Side-chain substitutions in an antibody Fv designed against ARR3

The target was the two-component response regulator ARR3 from Euphyllophyta.

Target sequence: MCCSRLLSSASMSAAGEELPETHVLAVDDSSVDRALVAHLLRRSKYRVTTVDSGRKALELLGVMLQERNVSMIITDFWMPEMTGFELLKEIKGSTELKEIPVVIMSSENVPNRISRCLEEGAEDFLIKPLQPSDVSRLCNRLFR

Starting Fv, numbered sequentially along each chain: VH: QVQLVQSGAEVKKPGASVKVSCKASGYTFTFKYIHWVRQAPGQGLEYMGWIYPDDGDTNYAQKFQGRVTMTRDTSISTVYMEVRRLRSDDTAVYYCATWDGSGEVWGQGTLVTVSS VL: DIVMTQSPSSLSASVGDRVTITCRASQNVNNKLHWYQHEPGKAPKLLIYAASNLAGGVTSRFSGSGSGTDFTLTISTLQPEDFATYYCLQSYNFPLTFGGGTKVDIK

Structure prediction before any mutation:
Amino acid sequence: MCCSRLLSSASMSAAGEELPETHVLAVDDSSVDRALVAHLLRRSKYRVTTVDSGRKALELLGVMLQERNVSMIITDFWMPEMTGFELLKEIKGSTELKEIPVVIMSSENVPNRISRCLEEGAEDFLIKPLQPSDVSRLCNRLFR
Amino acid sequence: QVQLVQSGAEVKKPGASVKVSCKASGYTFTFKYIHWVRQAPGQGLEYMGWIYPDDGDTNYAQKFQGRVTMTRDTSISTVYMEVRRLRSDDTAVYYCATWDGSGEVWGQGTLVTVSS
Amino acid sequence: DIVMTQSPSSLSASVGDRVTITCRASQNVNNKLHWYQHEPGKAPKLLIYAASNLAGGVTSRFSGSGSGTDFTLTISTLQPEDFATYYCLQSYNFPLTFGGGTKVDIK
């Protein structure tokens, strides 16, 4: 249901309206990795907004809460000034944002770091480079 | 057993264009960037740009912006890289490359010689 | 563009020597730094990815270290087949950029 329905262009409601796209905020300071993540997610028909820092992510979330809902945040771990772990903690410490699923990405498989992220409320932890199966797993978690 | 197979060597005159093909087999063609890299005689490796075959999105290093066009035909798992207004310093071996998630795959290279 | 500066541009060493090659990025690239071995007429061969990970099928004589802006490739015991040019590549920001290369000649 989830990814196969979302991989088609748009579906129509009974009233002839297009259904809203699931909106993902992707945070990654690497322009190469940010572009790849956006491409992979858009192939699954997500609406994707990208930012290049945790600070810009928080600024955008503060503005966008009233205009459109973000269904999931996916963030790189190592970023200058604010790591993905610090971003996770800011989001989960916010009464307005804490319900948004947060997924961490990293090029490093460090079990203690993975455990720390999950304990602080991360929905998942993915190892880069992301694969189509990772996107499928995110889709299944988001649309149960 | 991902393979990238490139078209054969070409000899061109200055001012002409060349179009090099790169055919993928053994993997899902549309989920990875295909990168293009060249090496002129006696020079280092030079990055040219990428294409994402699924949606055809491209990005070119500034040196090649305006002269290089990358396209794809997903029905035959092939990307193309075209260099226009060739100059003698475009003489190089041109490579396509991609990642398969566990390693990296390169085409065999295509020699393009530009001479008057 | 991120400029990758390799040192030295060339070196001569004997079989059995320990060889180190450095790569400096003009700005932070985290661990998105890769090392390649290249012989003219052949496709480049990945040796080390993400600064320190040995690529599949590559001998453990090769190792990589560093993060951020300063990176090192080490060949612990140079062998005759290691005569080649070595390149670093950053994949942190577009465009991807190679270092200028280090030619290793065997004395």

All structures and effects on binding described here were computed, and none was tested experimentally.

In the first round, under VH Y52->R, the interface was predicted to become much weaker than in the starting design, which remained the baseline. The tyrosine, in CDR-H2, had rested against H39 on a target helix. The variant could not be placed reliably, but arginine probably suited the site poorly because it traded an aromatic ring for a positive charge near target R43.

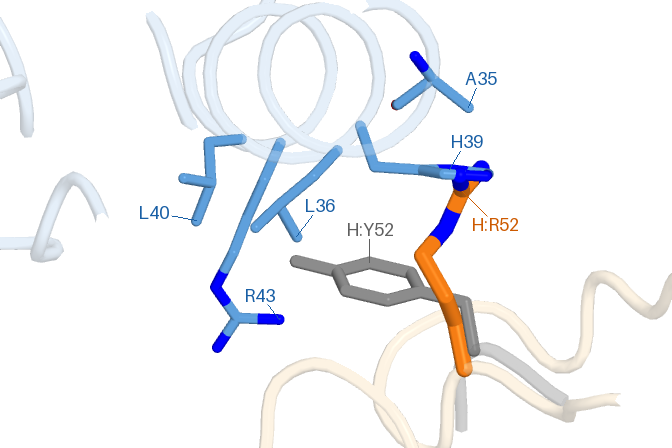
VH Y52->R overlaid on the baseline pose near target H39 and R43, with the old side chain gray, the new one orange and target residues blue. Only one of the repeated predictions is pictured each time, with dashes for its possible hydrogen bonds; only those that persist from model to model count as bonds in the text.

Following VL Y92->P, the target was predicted to be bound far worse than by the baseline. This CDR-L3 tyrosine had packed against target D29 and S30 and hydrogen-bonded to D29, while its backbone bonded to target S30, S31 and V32. No dependable pose emerged. Proline lacks both the phenolic side chain and the backbone NH, so it may have disrupted both kinds of interaction.

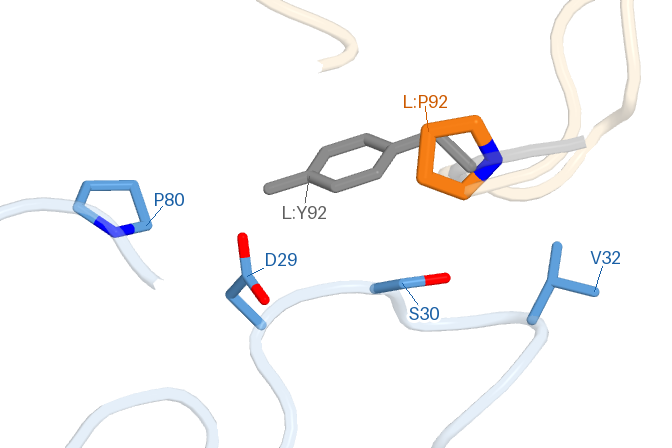
VL Y92->P overlaid on the baseline pose beside target D29, S30 and V32.

VH Y52->R + VL N28->Q + VL Y92->W appeared highly detrimental to predicted binding. VL N28 had only grazed target P80, whereas the tyrosines had engaged target H39 and the region around D29. The model gave no reliable complex, and since the arginine had been damaging alone, little could be learned about its companions.

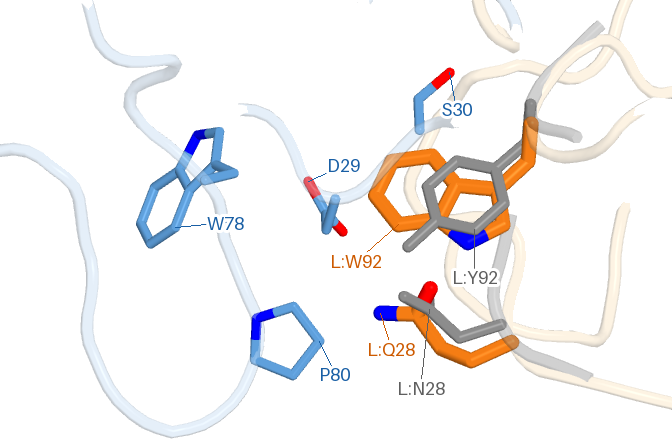
VL Y92->W and VL N28->Q overlaid on the baseline pose near target D29, S30, W78 and P80.

Under VL L96->K, the computed interface became much weaker. The CDR-L3 leucine had made only slight contact with target V32, too little to explain the result. The variant's pose was uncertain, but a charge may have been costly beside a valine, at a position that commonly helps VL pack against VH.

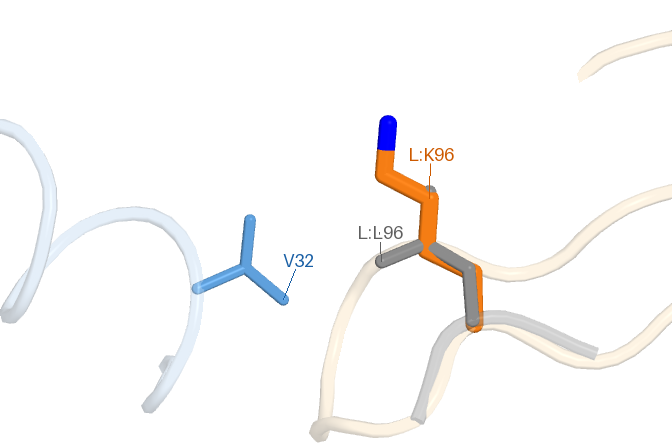
VL L96->K overlaid on the baseline pose next to target V32.

Following VL Y92->F, the target was expected to be bound far worse than by the baseline. Phenylalanine preserved the packing and backbone hydrogen bonds but lost the side-chain bond to target D29. VL N30 bonded to D29 instead, and VH W50 lost its packing against target V32 and A35. The tyrosine hydroxyl thus seemed to help seat the whole Fv.

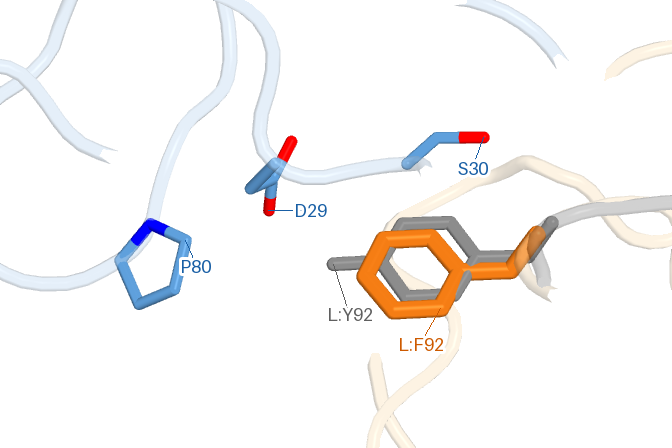
VL Y92->F with target D29, S30 and P80.

VH D57->N + VL S91->A + VL N93->Y appeared strongly unfavorable for modeled binding. VH D57 had packed against and hydrogen-bonded to target H39, VL S91 had brushed target S30 and V32, and VL N93 had formed hydrogen bonds with target S31, including its backbone. A bulky tyrosine might not reproduce the asparagine's close polar fit, but without a credible pose or separate variants, the cause remained unresolved.

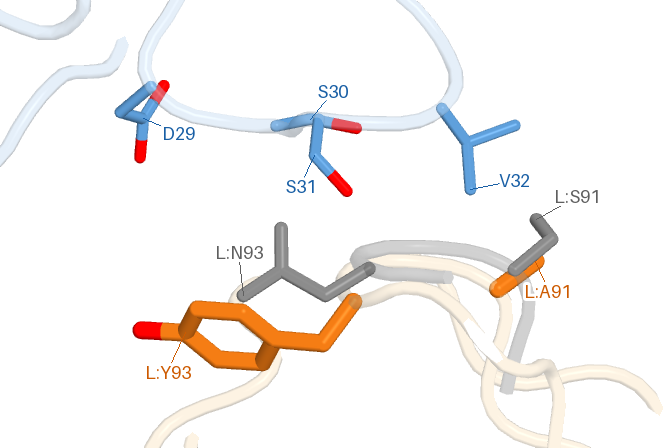
VL N93->Y and VL S91->A overlaid on the baseline pose along target D29 to V32.

Under VH T30->D + VH Y33->F + VL L96->F, the interface was predicted to weaken sharply. In CDR-H1, T30 had hydrogen-bonded to target R43, and Y33 had lain against target A35, L36 and H39 while bonding to the L36 backbone. The substitutions added a negative charge, removed a hydroxyl and enlarged the side chain near target V32. With no settled pose, their effects could not be separated.

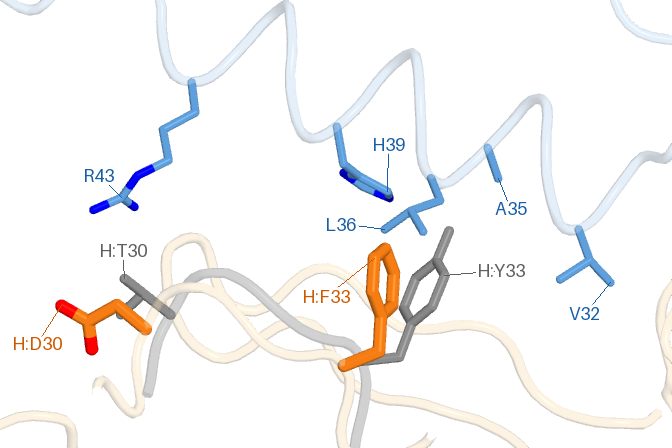
VH Y33->F and VH T30->D overlaid on the baseline pose near target A35, L36, H39 and R43.

Following VH Y33->A, the target was predicted to be bound worse than by the baseline. Alanine kept no stable contact with the helix that the tyrosine had covered. VH F31 gained packing against target L36 and Q131, and VH D54 bonded to target H39 as VH D57 let go of it. These adjustments apparently could not compensate for the missing ring.

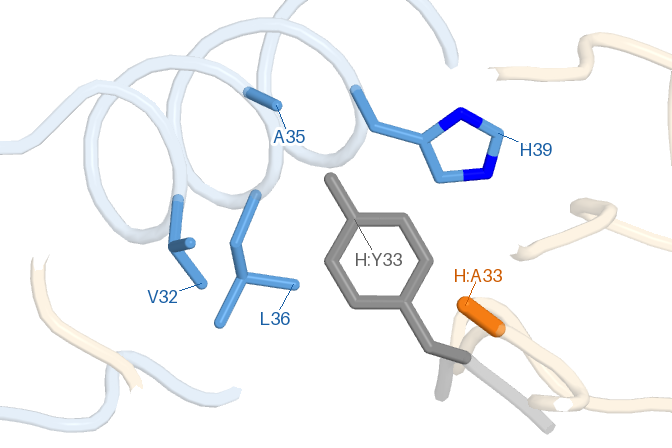
VH Y33->A facing target V32, A35, L36 and H39.

VL N30->L appeared very harmful to predicted binding. The CDR-L1 asparagine had hydrogen-bonded to the backbone of target W78, in a loop. No reliable pose was obtained, although leucine, similar in size but unable to make that bond, plausibly left a polar surface unsatisfied.

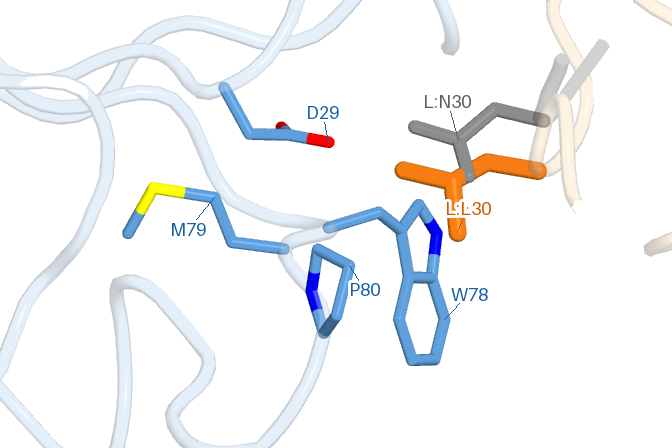
VL N30->L near target D29, W78, M79 and P80.

Under VH F31->H + VH Y33->F + VH Y52->D, the modeled interface became far weaker. VH F31 had packed against target R43 and P132, while both tyrosines had touched target H39. The variant could not be positioned with confidence. Losing the ring at VH 52 may have mattered, as with arginine, but this round did not isolate it.

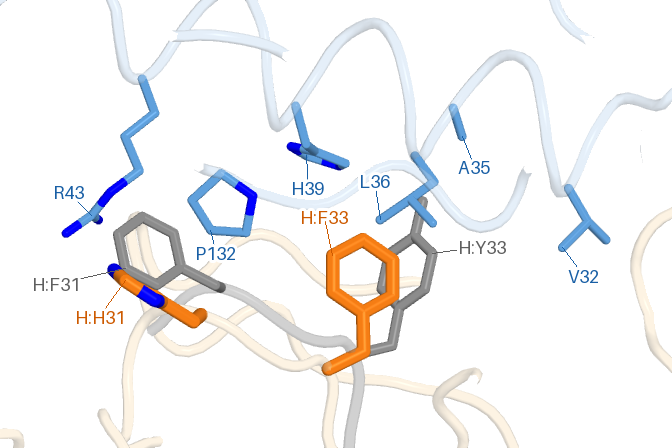
VH Y33->F and VH F31->H overlaid on the baseline pose near target L36, H39, R43 and P132.

Following VH Y33->F alone, the target was predicted to be bound better than by the baseline, and this variant became the new baseline. Phenylalanine gave up the hydrogen bond to the target L36 backbone but still packed against target A35, L36 and H39. Together with the alanine result, this suggested that the ring was what this largely nonpolar patch required. The earlier combinations containing this substitution had therefore probably suffered from their other changes.

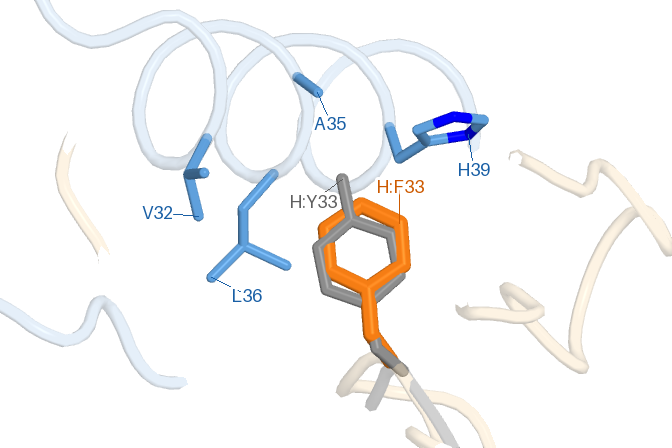
VH Y33->F against target V32, A35, L36 and H39.

VH T30->G + VH K32->V + VL Y92->P appeared severely detrimental to computed binding, and the pose shifted. Glycine lost the threonine's hydrogen bonds to target R43. Valine just reached target L36, where the lysine had made no steady contact, and proline retained only a backbone bond to target S31. VH Y52 gained packing against target L36, but VH W50 left target V32 and A35, and the salt bridge from VL K32 to target D33 broke. The proline, already damaging alone, was a likely contributor.

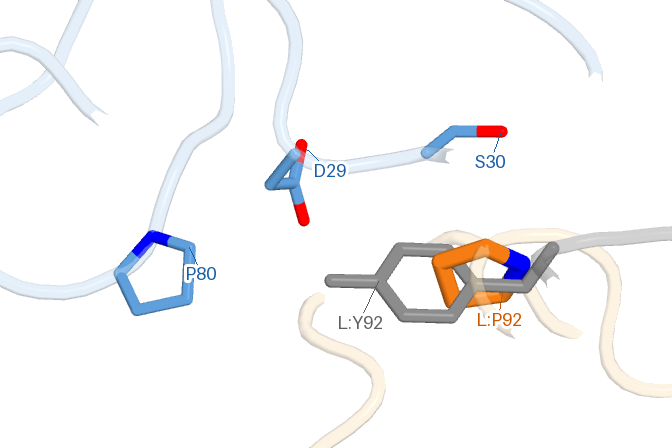
VL Y92->P with target D29, S30 and P80.

Under VH F31->T + VH F33->Y + VH Y52->W, the interface was predicted to become stronger, and all three substitutions entered the baseline. The larger tryptophan reached beyond target H39 to L36 and L40. Threonine kept the packing against target R43 and P132 but gave up the phenylalanine's contact with L40. The restored tyrosine kept its packing and hydrogen-bonded to target H39 and the backbone of A35 and L36. VH T30 gained packing against R43, while VH D54 lost its salt bridge to R43 and VH D55 its bond to H39. Broader coverage of the helix may have outweighed these losses, although no single substitution could be credited.

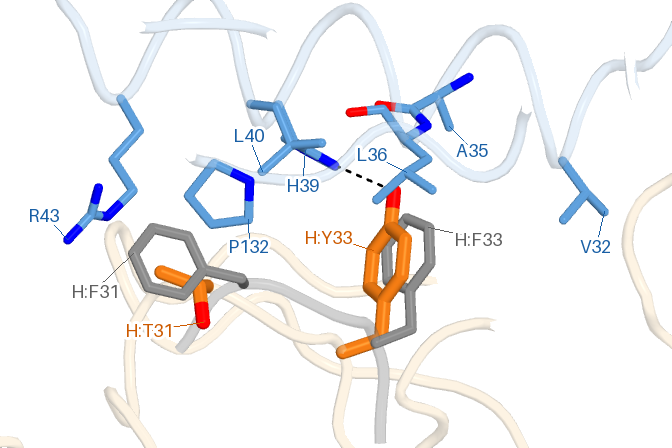
VH F33->Y and VH F31->T with target A35, L36, H39, L40, R43 and P132.

Following VH Y33->F + VH W52->Y + VL N93->S, the target was expected to be bound far worse than by the baseline, and no trustworthy pose was found. The original residues had gripped the target helix from A35 to L40 and bonded to target S31. Because VH F33 and Y52 had worked together earlier, the loss may have come from serine being too short to reach S31, or from pairing the smaller ring at VH 52 with the small VH T31.

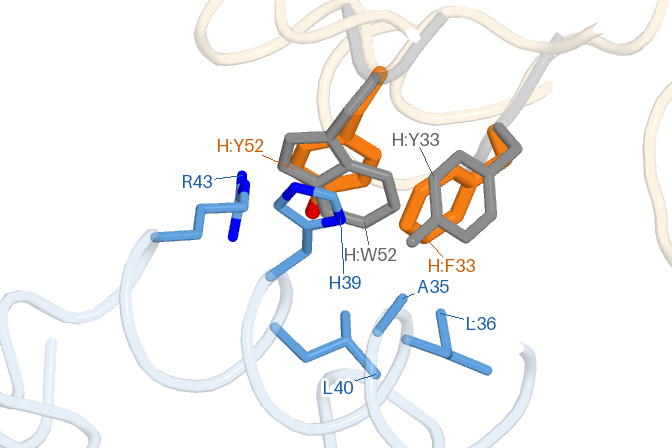
VH Y33->F and VH W52->Y overlaid on the baseline pose near target A35, L36, H39, L40 and R43.

VH W50->F appeared detrimental to predicted binding. The CDR-H2 tryptophan had packed against target V32 and A35, whereas phenylalanine held no steady contact, presumably for lack of reach. VL F94 gained packing against target S31 and V32, but VH T30 no longer packed against target R43.

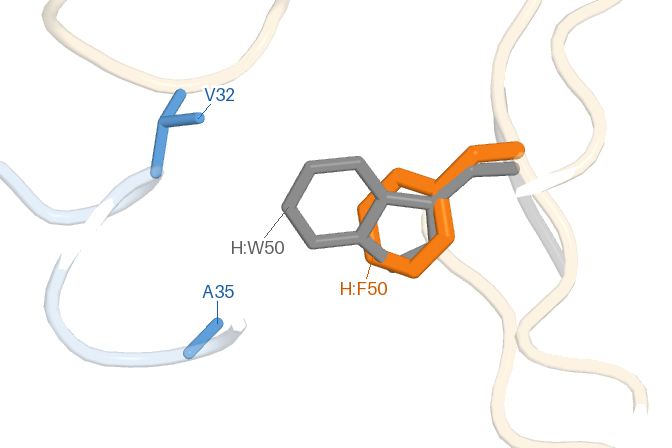
VH W50->F opposite target V32 and A35.

The best design overall came from the thirteenth round and was predicted to bind far better than the starting Fv, with a confidently modeled interface. Its net changes were VH F31->T + VH Y52->W.

Final Fv: VH: QVQLVQSGAEVKKPGASVKVSCKASGYTFTTKYIHWVRQAPGQGLEYMGWIWPDDGDTNYAQKFQGRVTMTRDTSISTVYMEVRRLRSDDTAVYYCATWDGSGEVWGQGTLVTVSS VL: DIVMTQSPSSLSASVGDRVTITCRASQNVNNKLHWYQHEPGKAPKLLIYAASNLAGGVTSRFSGSGSGTDFTLTISTLQPEDFATYYCLQSYNFPLTFGGGTKVDIK

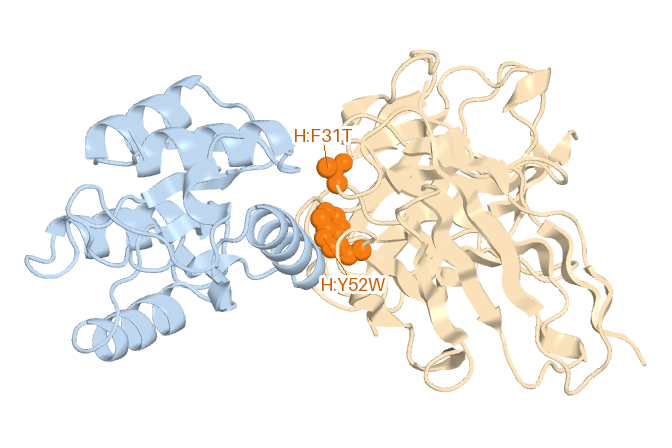
The final complex, with the target pale blue, the binder pale orange and the side chains that differ from the start as orange spheres.

The predictions favored aromatic coverage of the target helix from V32 to L40, with tryptophan at VH 50, tyrosine or phenylalanine at VH 33, and a ring at VH 52, best as tryptophan alongside VH T31 and Y33. Around this core, VH T30 and D57 supplied hydrogen bonds to target R43 and H39. Target D29 to D33 called for polar partners, above all VL Y92 with its hydroxyl and backbone intact, supported by VL N93 and the VL K32 salt bridge. The models disfavored smaller side chains at VH 33 or 50, charge at VH 52 or VL 96, leucine in place of the polar VL N30, and every tested replacement of VL Y92.